Scientist: The target is a Death-on-curing family protein from Verrucomicrobiota: MSEPIFLSFAEVQTLHVLSLQRYGGLHGIRDQGGVESAVEQPKNTFYYGGGDLFDVAAAYAFHIAQAQAFLDGNKRTGLAAALAFLERNNLVALYEWEELYRVMIEIAERRCGKEALAEIFRAAFPTGSGLLE

The starting minibinder is: MKLTEEQRRLKQKLNKQIVFAQWVDEEAEKRDPGPRERFEKALARIKEILAKAGENSIEALEEAIRILEEALQ

Predicted starting complex, target first:
């Protein structure tokens, strides 16, 4: 059993820049500390919250999207970070993309928690895939 | 599942790009409405191509990805 490979702040910032280059929007950070805090929260989900890899991925998406610490592309960057985390940890699947779209909007509008997103990720994989035991 | 690994990869790439492109910031659209217009035209053409060739056609999926990528430039 190994520890998850977490994303660095620099990697999340790279995902943000690439997302803006691809899909448009204003470059820039509104709140540097907010980005840094959002990138660190997934570690707490794993080490202190008892979360599996899907809970950690959802924490990336949730905290980045809700922090609104980038000028544009907070939802896109949040979901991209979640997917990059899963991929780094050898979890790649076909997702229900329209469901991800809706849930990310609801997260950004504070109507949905990260647990709903974790279940969408988890459902794309065989039972037990997100455990490191 | 009847899809090959390549078909799965291409469908995943296309569907992901569509989702990411659909998140148009309202203020970004006010600054430049062209991207939304190009995206919507690209989607209509992609649907036509996939309906004609089949949604799992590798060639059609590759063309759909090119059309979307071009529209996003």

Colleague: Every structure and outcome here is a computed prediction, with no laboratory measurement behind it.

Scientist: What does Q12L, in the binder's first helix, do?

Colleague: It is predicted to be harmless, and the starting design remains the template. Q12 hydrogen-bonds to the target's W97 and the backbone of A93 and Y95. Leucine cannot make those bonds and only grazes that patch. Binder K16 gains contact with target L83, which may compensate.

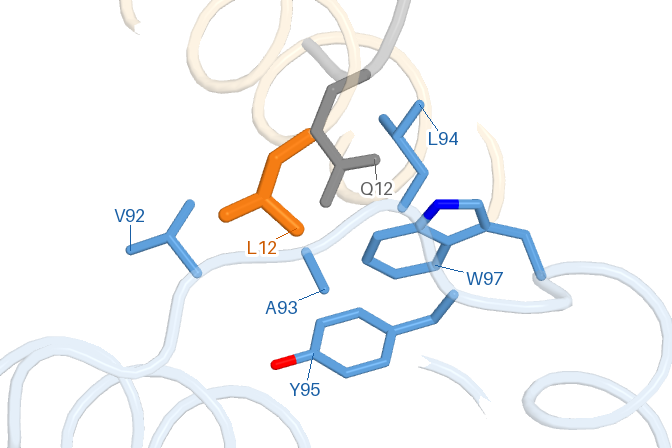
Q12L near target A93, Y95 and W97, with the old side chain gray, the new one orange and target residues blue. In every panel, a dashed line is a polar contact in that particular model; the discussion ignores those that don't recur across predictions.

Scientist: And A21E, further along that helix?

Colleague: It comes out behind in the prediction. A21 rests against target Y23, whereas the glutamate variant has no reliable pose. A larger, charged side chain may fit poorly beside that ring.

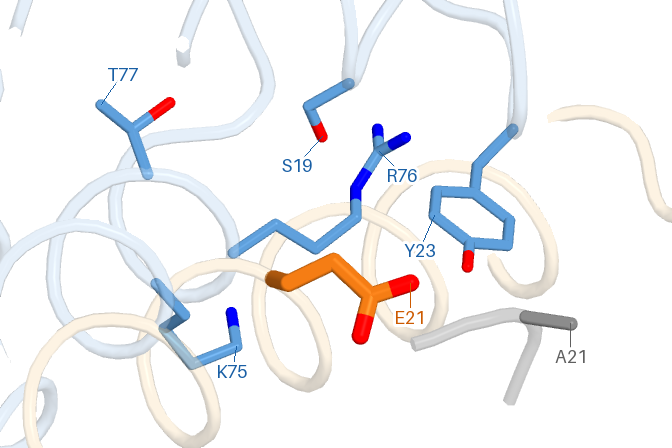
A21E laid onto the earlier design's pose, near target Y23 and R76.

Scientist: What about V24A?

Colleague: The modelled interface improves greatly, making this the new template. V24 has no consistent target contact, but alanine nestles against the target's Y23 and R76. Binder E26 gains a hydrogen bond to target Y101, and binder E27 one to the backbone of G73. E27 also replaces binder D25 near the target's like-charged D72. Removing the branched side chain probably lets the helix settle better.

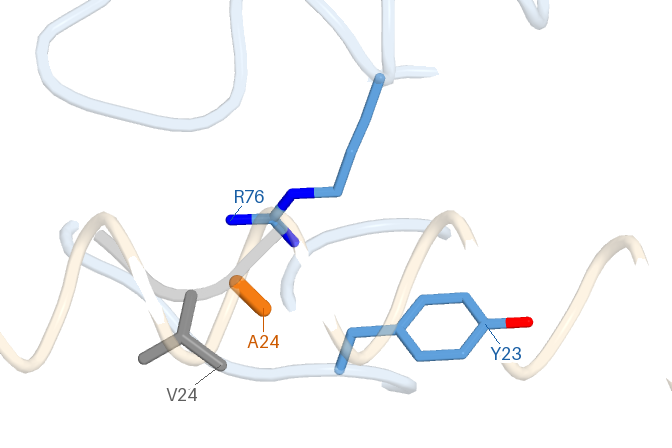
V24A with target Y23 and R76.

Scientist: How does Q12N fare on that template?

Colleague: The prediction is essentially unchanged, so Q12 stays. The shorter amide keeps the hydrogen bonds to target Y95 and W97 and adds one to the backbone of A93, without evident benefit.

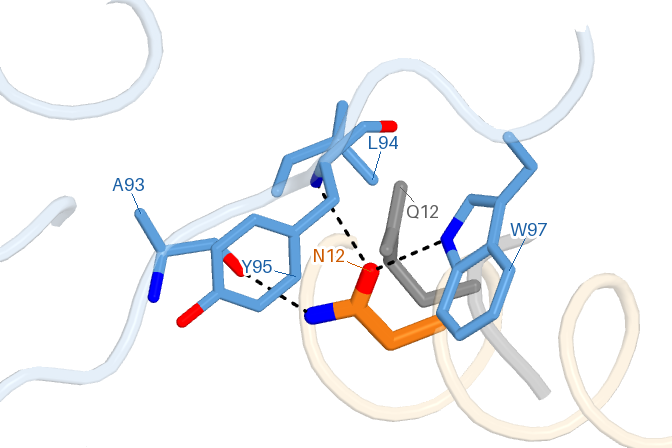
Q12N with target A93, L94, Y95 and W97.

Scientist: Next is V19L, also in the first helix.

Colleague: That is predicted to impair binding severely. V19 lies against the target's aromatic W97 and Y101, and with leucine the binder cannot be placed confidently. Both residues are hydrophobic, so the extra length or different branching is the likely trouble.

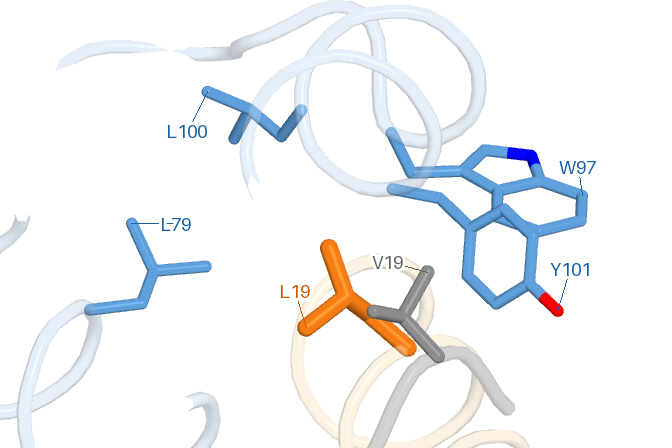
V19L among target L79, W97, L100 and Y101.

Scientist: What happens with Q12R?

Colleague: Predicted binding stays about level, and the template stands. Arginine gives up glutamine's hydrogen bonds and lies along the target loop at V92, A93 and L94, while binder K11 gains contact with L94. Packing may substitute for polar contacts here.

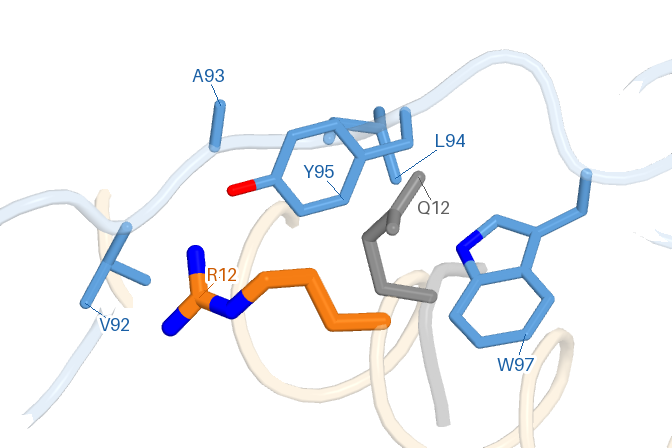
Q12R beside target V92, A93, L94 and W97.

Scientist: And V19E?

Colleague: The modelled interface deteriorates sharply, with no dependable pose. Valine's nonpolar contact with target W97 and Y101 would give way to a charge that is costly to bury. Together with leucine, this suggests the site needs something both compact and hydrophobic.

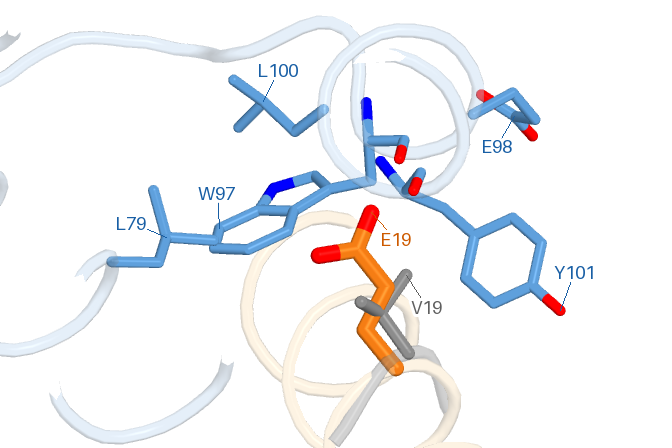
V19E laid onto the earlier design's pose, near target W97, E98 and Y101.

Scientist: What does this round's Q17M do?

Colleague: It is predicted to boost binding and joins the template. Q17 sits against target Y23, while methionine only brushes R22 and Y23, and binder K11 picks up target L94. A flexible, nonpolar chain may suit the ring's surroundings, but these light contacts hardly explain the gain.

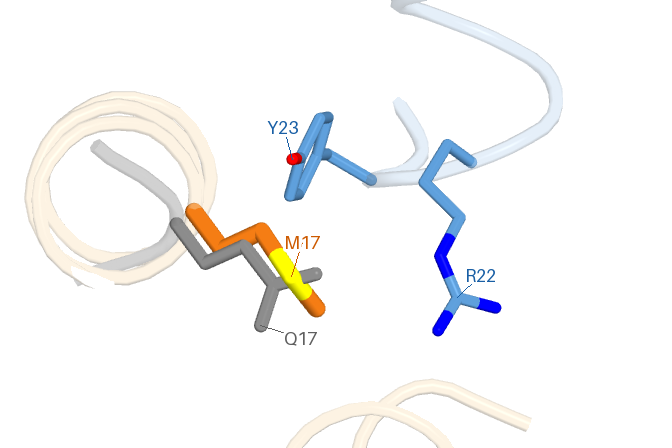
Q17M with target R22 and Y23.

Scientist: How about E27Q, toward the end of the first helix?

Colleague: It comes out far behind in the prediction. In this template E27 forms a salt bridge with target R76 and a hydrogen bond to the backbone of G73. Glutamine loses both and merely touches D72. Those interactions seem to outweigh any repulsion between E27 and the acidic D72.

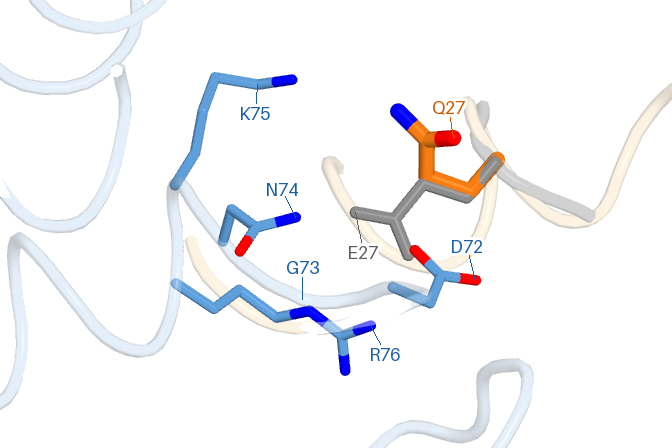
E27Q near target D72, G73 and R76.

Scientist: What about F20W?

Colleague: The prediction is that it greatly diminishes binding. F20 fits among the target's Y23, R76, L79 and A80, whereas tryptophan leaves the pose uncertain. The larger ring system is probably too much for that space.

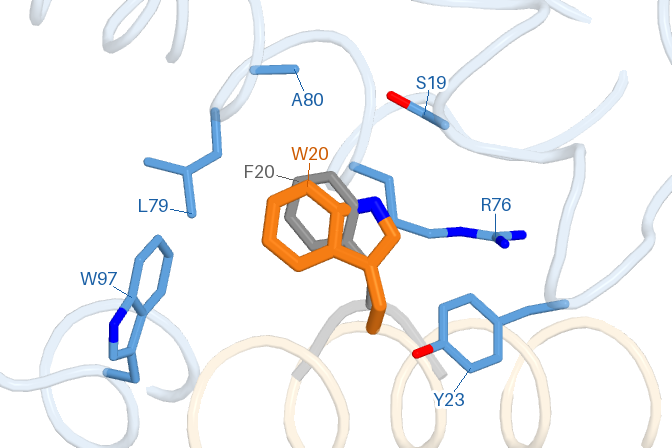
F20W among target Y23, R76, L79 and A80.

Scientist: And Q12N, now with M17 present?

Colleague: This time it is predicted to be helpful, and it is carried forward. Both amides hydrogen-bond to target W97 and the backbone of A93 and Y95. Asparagine drops the packing against Y95, and binder R8 gains contact with target V92. Such small shifts leave the reason unclear, but a mutation's effect can depend on its template.

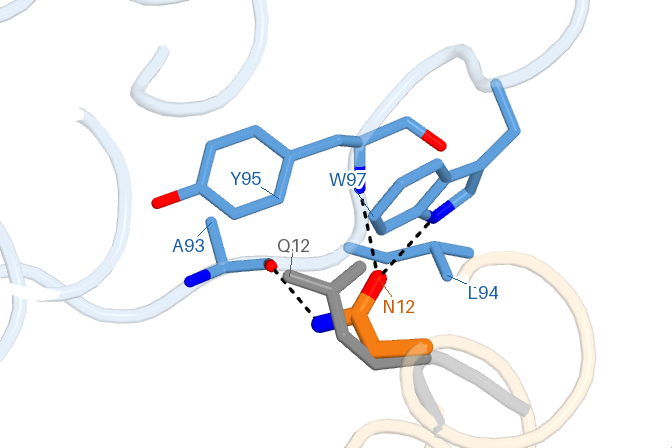
Q12N beside target A93, L94, Y95 and W97.

Scientist: What does E27I give?

Colleague: Weaker predicted binding. Isoleucine touches target D72 but can replace neither the salt bridge to R76 nor the hydrogen bond to G73. Binder R31 also loses its salt bridge with D72 and its contact with target L26, suggesting that this end of the helix loosens.

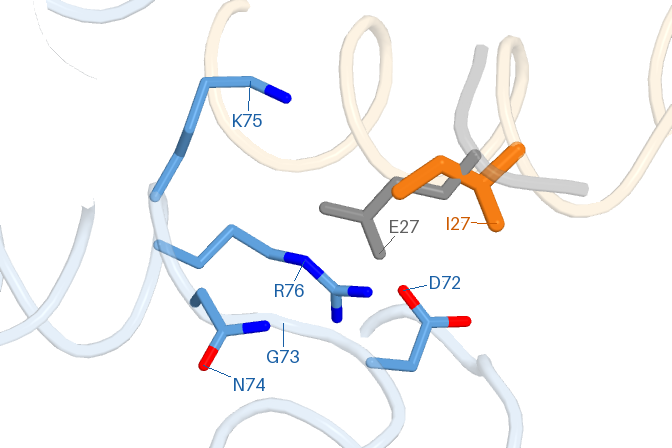
E27I near target D72, G73 and R76.

Scientist: And Q22T, in the same helix?

Colleague: It is predicted to be very harmful. Threonine touches target Y101 just as glutamine does, but binder W23 loses contact with target I105. Threonine's branching next to the backbone suits helices poorly and might shift its neighbor, though the contacts barely account for so large a drop.

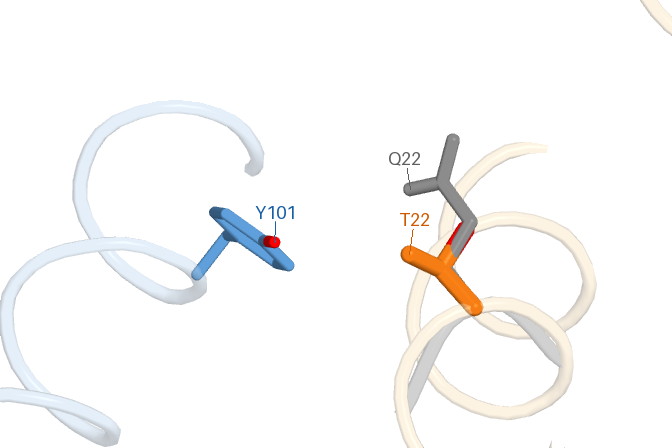
Q22T with target Y101.

Scientist: How does E27Q do with N12 in place?

Colleague: Again the modelled interface deteriorates badly. Glutamine now hydrogen-bonds to target D72, but glutamate's links to G73 and R76 are gone. Since the two side chains are nearly the same size, the negative charge is probably what matters.

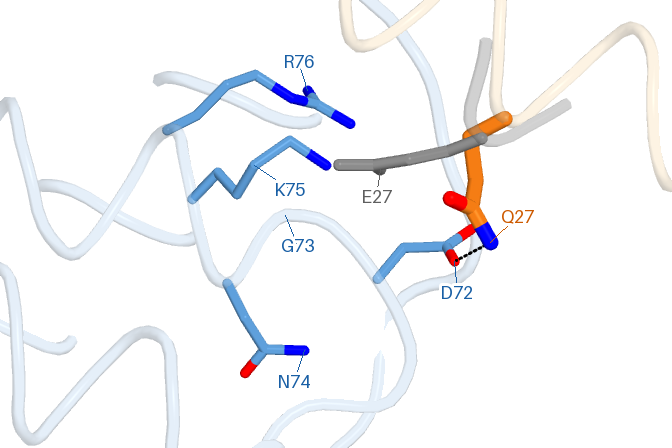
E27Q with target D72, G73 and R76.

Scientist: What about A21Y?

Colleague: It is predicted to impair binding greatly. Tyrosine touches target Y23, as alanine does, but binder W23 no longer reaches target I105. The bulk may nudge the helix out of position. As with glutamate, enlarging this residue seems unfavorable.

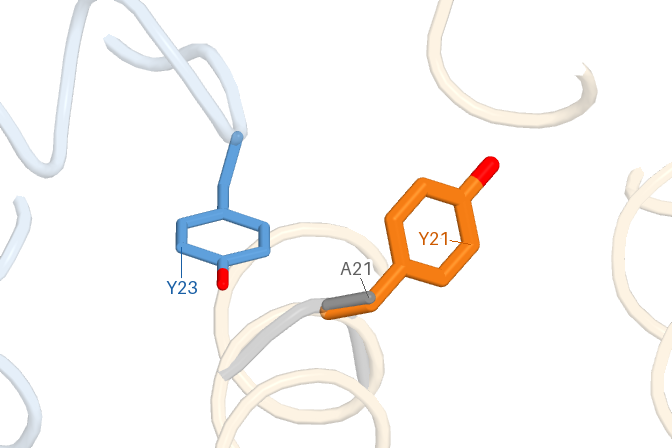
A21Y beside target Y23.

Scientist: And E26D?

Colleague: It comes out behind in the prediction. E26 hydrogen-bonds to target Y101, which aspartate scarcely touches, and contact between binder W23 and target I105 disappears too. The charge is the same, so the shorter reach is the likely cause.

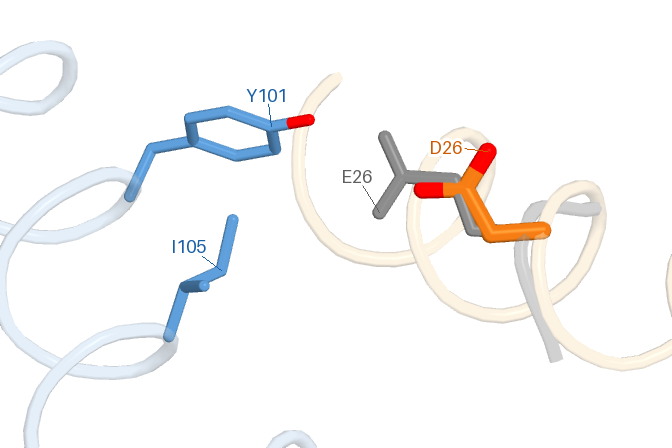
E26D with target Y101 and I105.

Scientist: Which design is best overall?

Colleague: The one carrying V24A, Q17M and Q12N, which has a confidently modelled interface and comes out far ahead of the start in the prediction: MKLTEEQRRLKNKLNKMIVFAQWADEEAEKRDPGPRERFEKALARIKEILAKAGENSIEALEEAIRILEEALQ

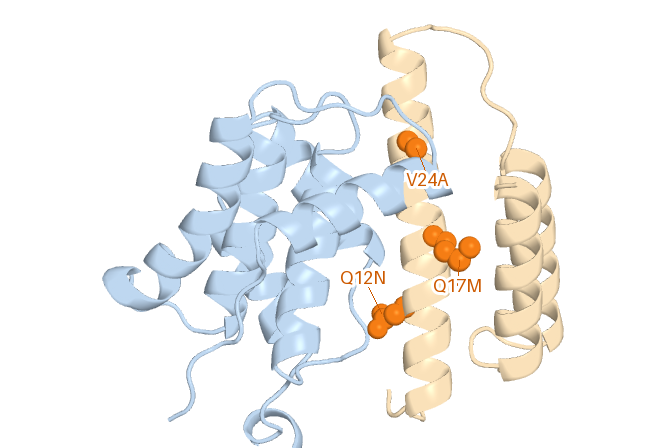
The final complex, with the target pale blue, the binder pale orange and side chains that differ from the start as orange spheres.

Scientist: So what does this target want from a binder?

Colleague: The predictions favor a helix with a closely fitted hydrophobic center. Binder V19 meets target W97 and Y101, F20 sits among Y23, R76, L79 and A80, and W23, though never varied, stretches from K75 to I105. Beside target Y23, they favor small alanines at binder positions 21 and 24, and methionine at 17.

Around that center, they favor binder Q22 against target Y101, E26 long enough to hydrogen-bond to it, and a negative E27 for target R76 and G73. Binder R31 and E69 add salt bridges to target D72 and R22, though neither is tested by mutation. Position 12 is tolerant, with asparagine preferred in the later template.

The changes the predictions advise against are extra bulk at binder positions 19, 20 and 21, acidic residues at 19 or 21, threonine at 22, a shorter side chain at 26 and loss of the charge at 27.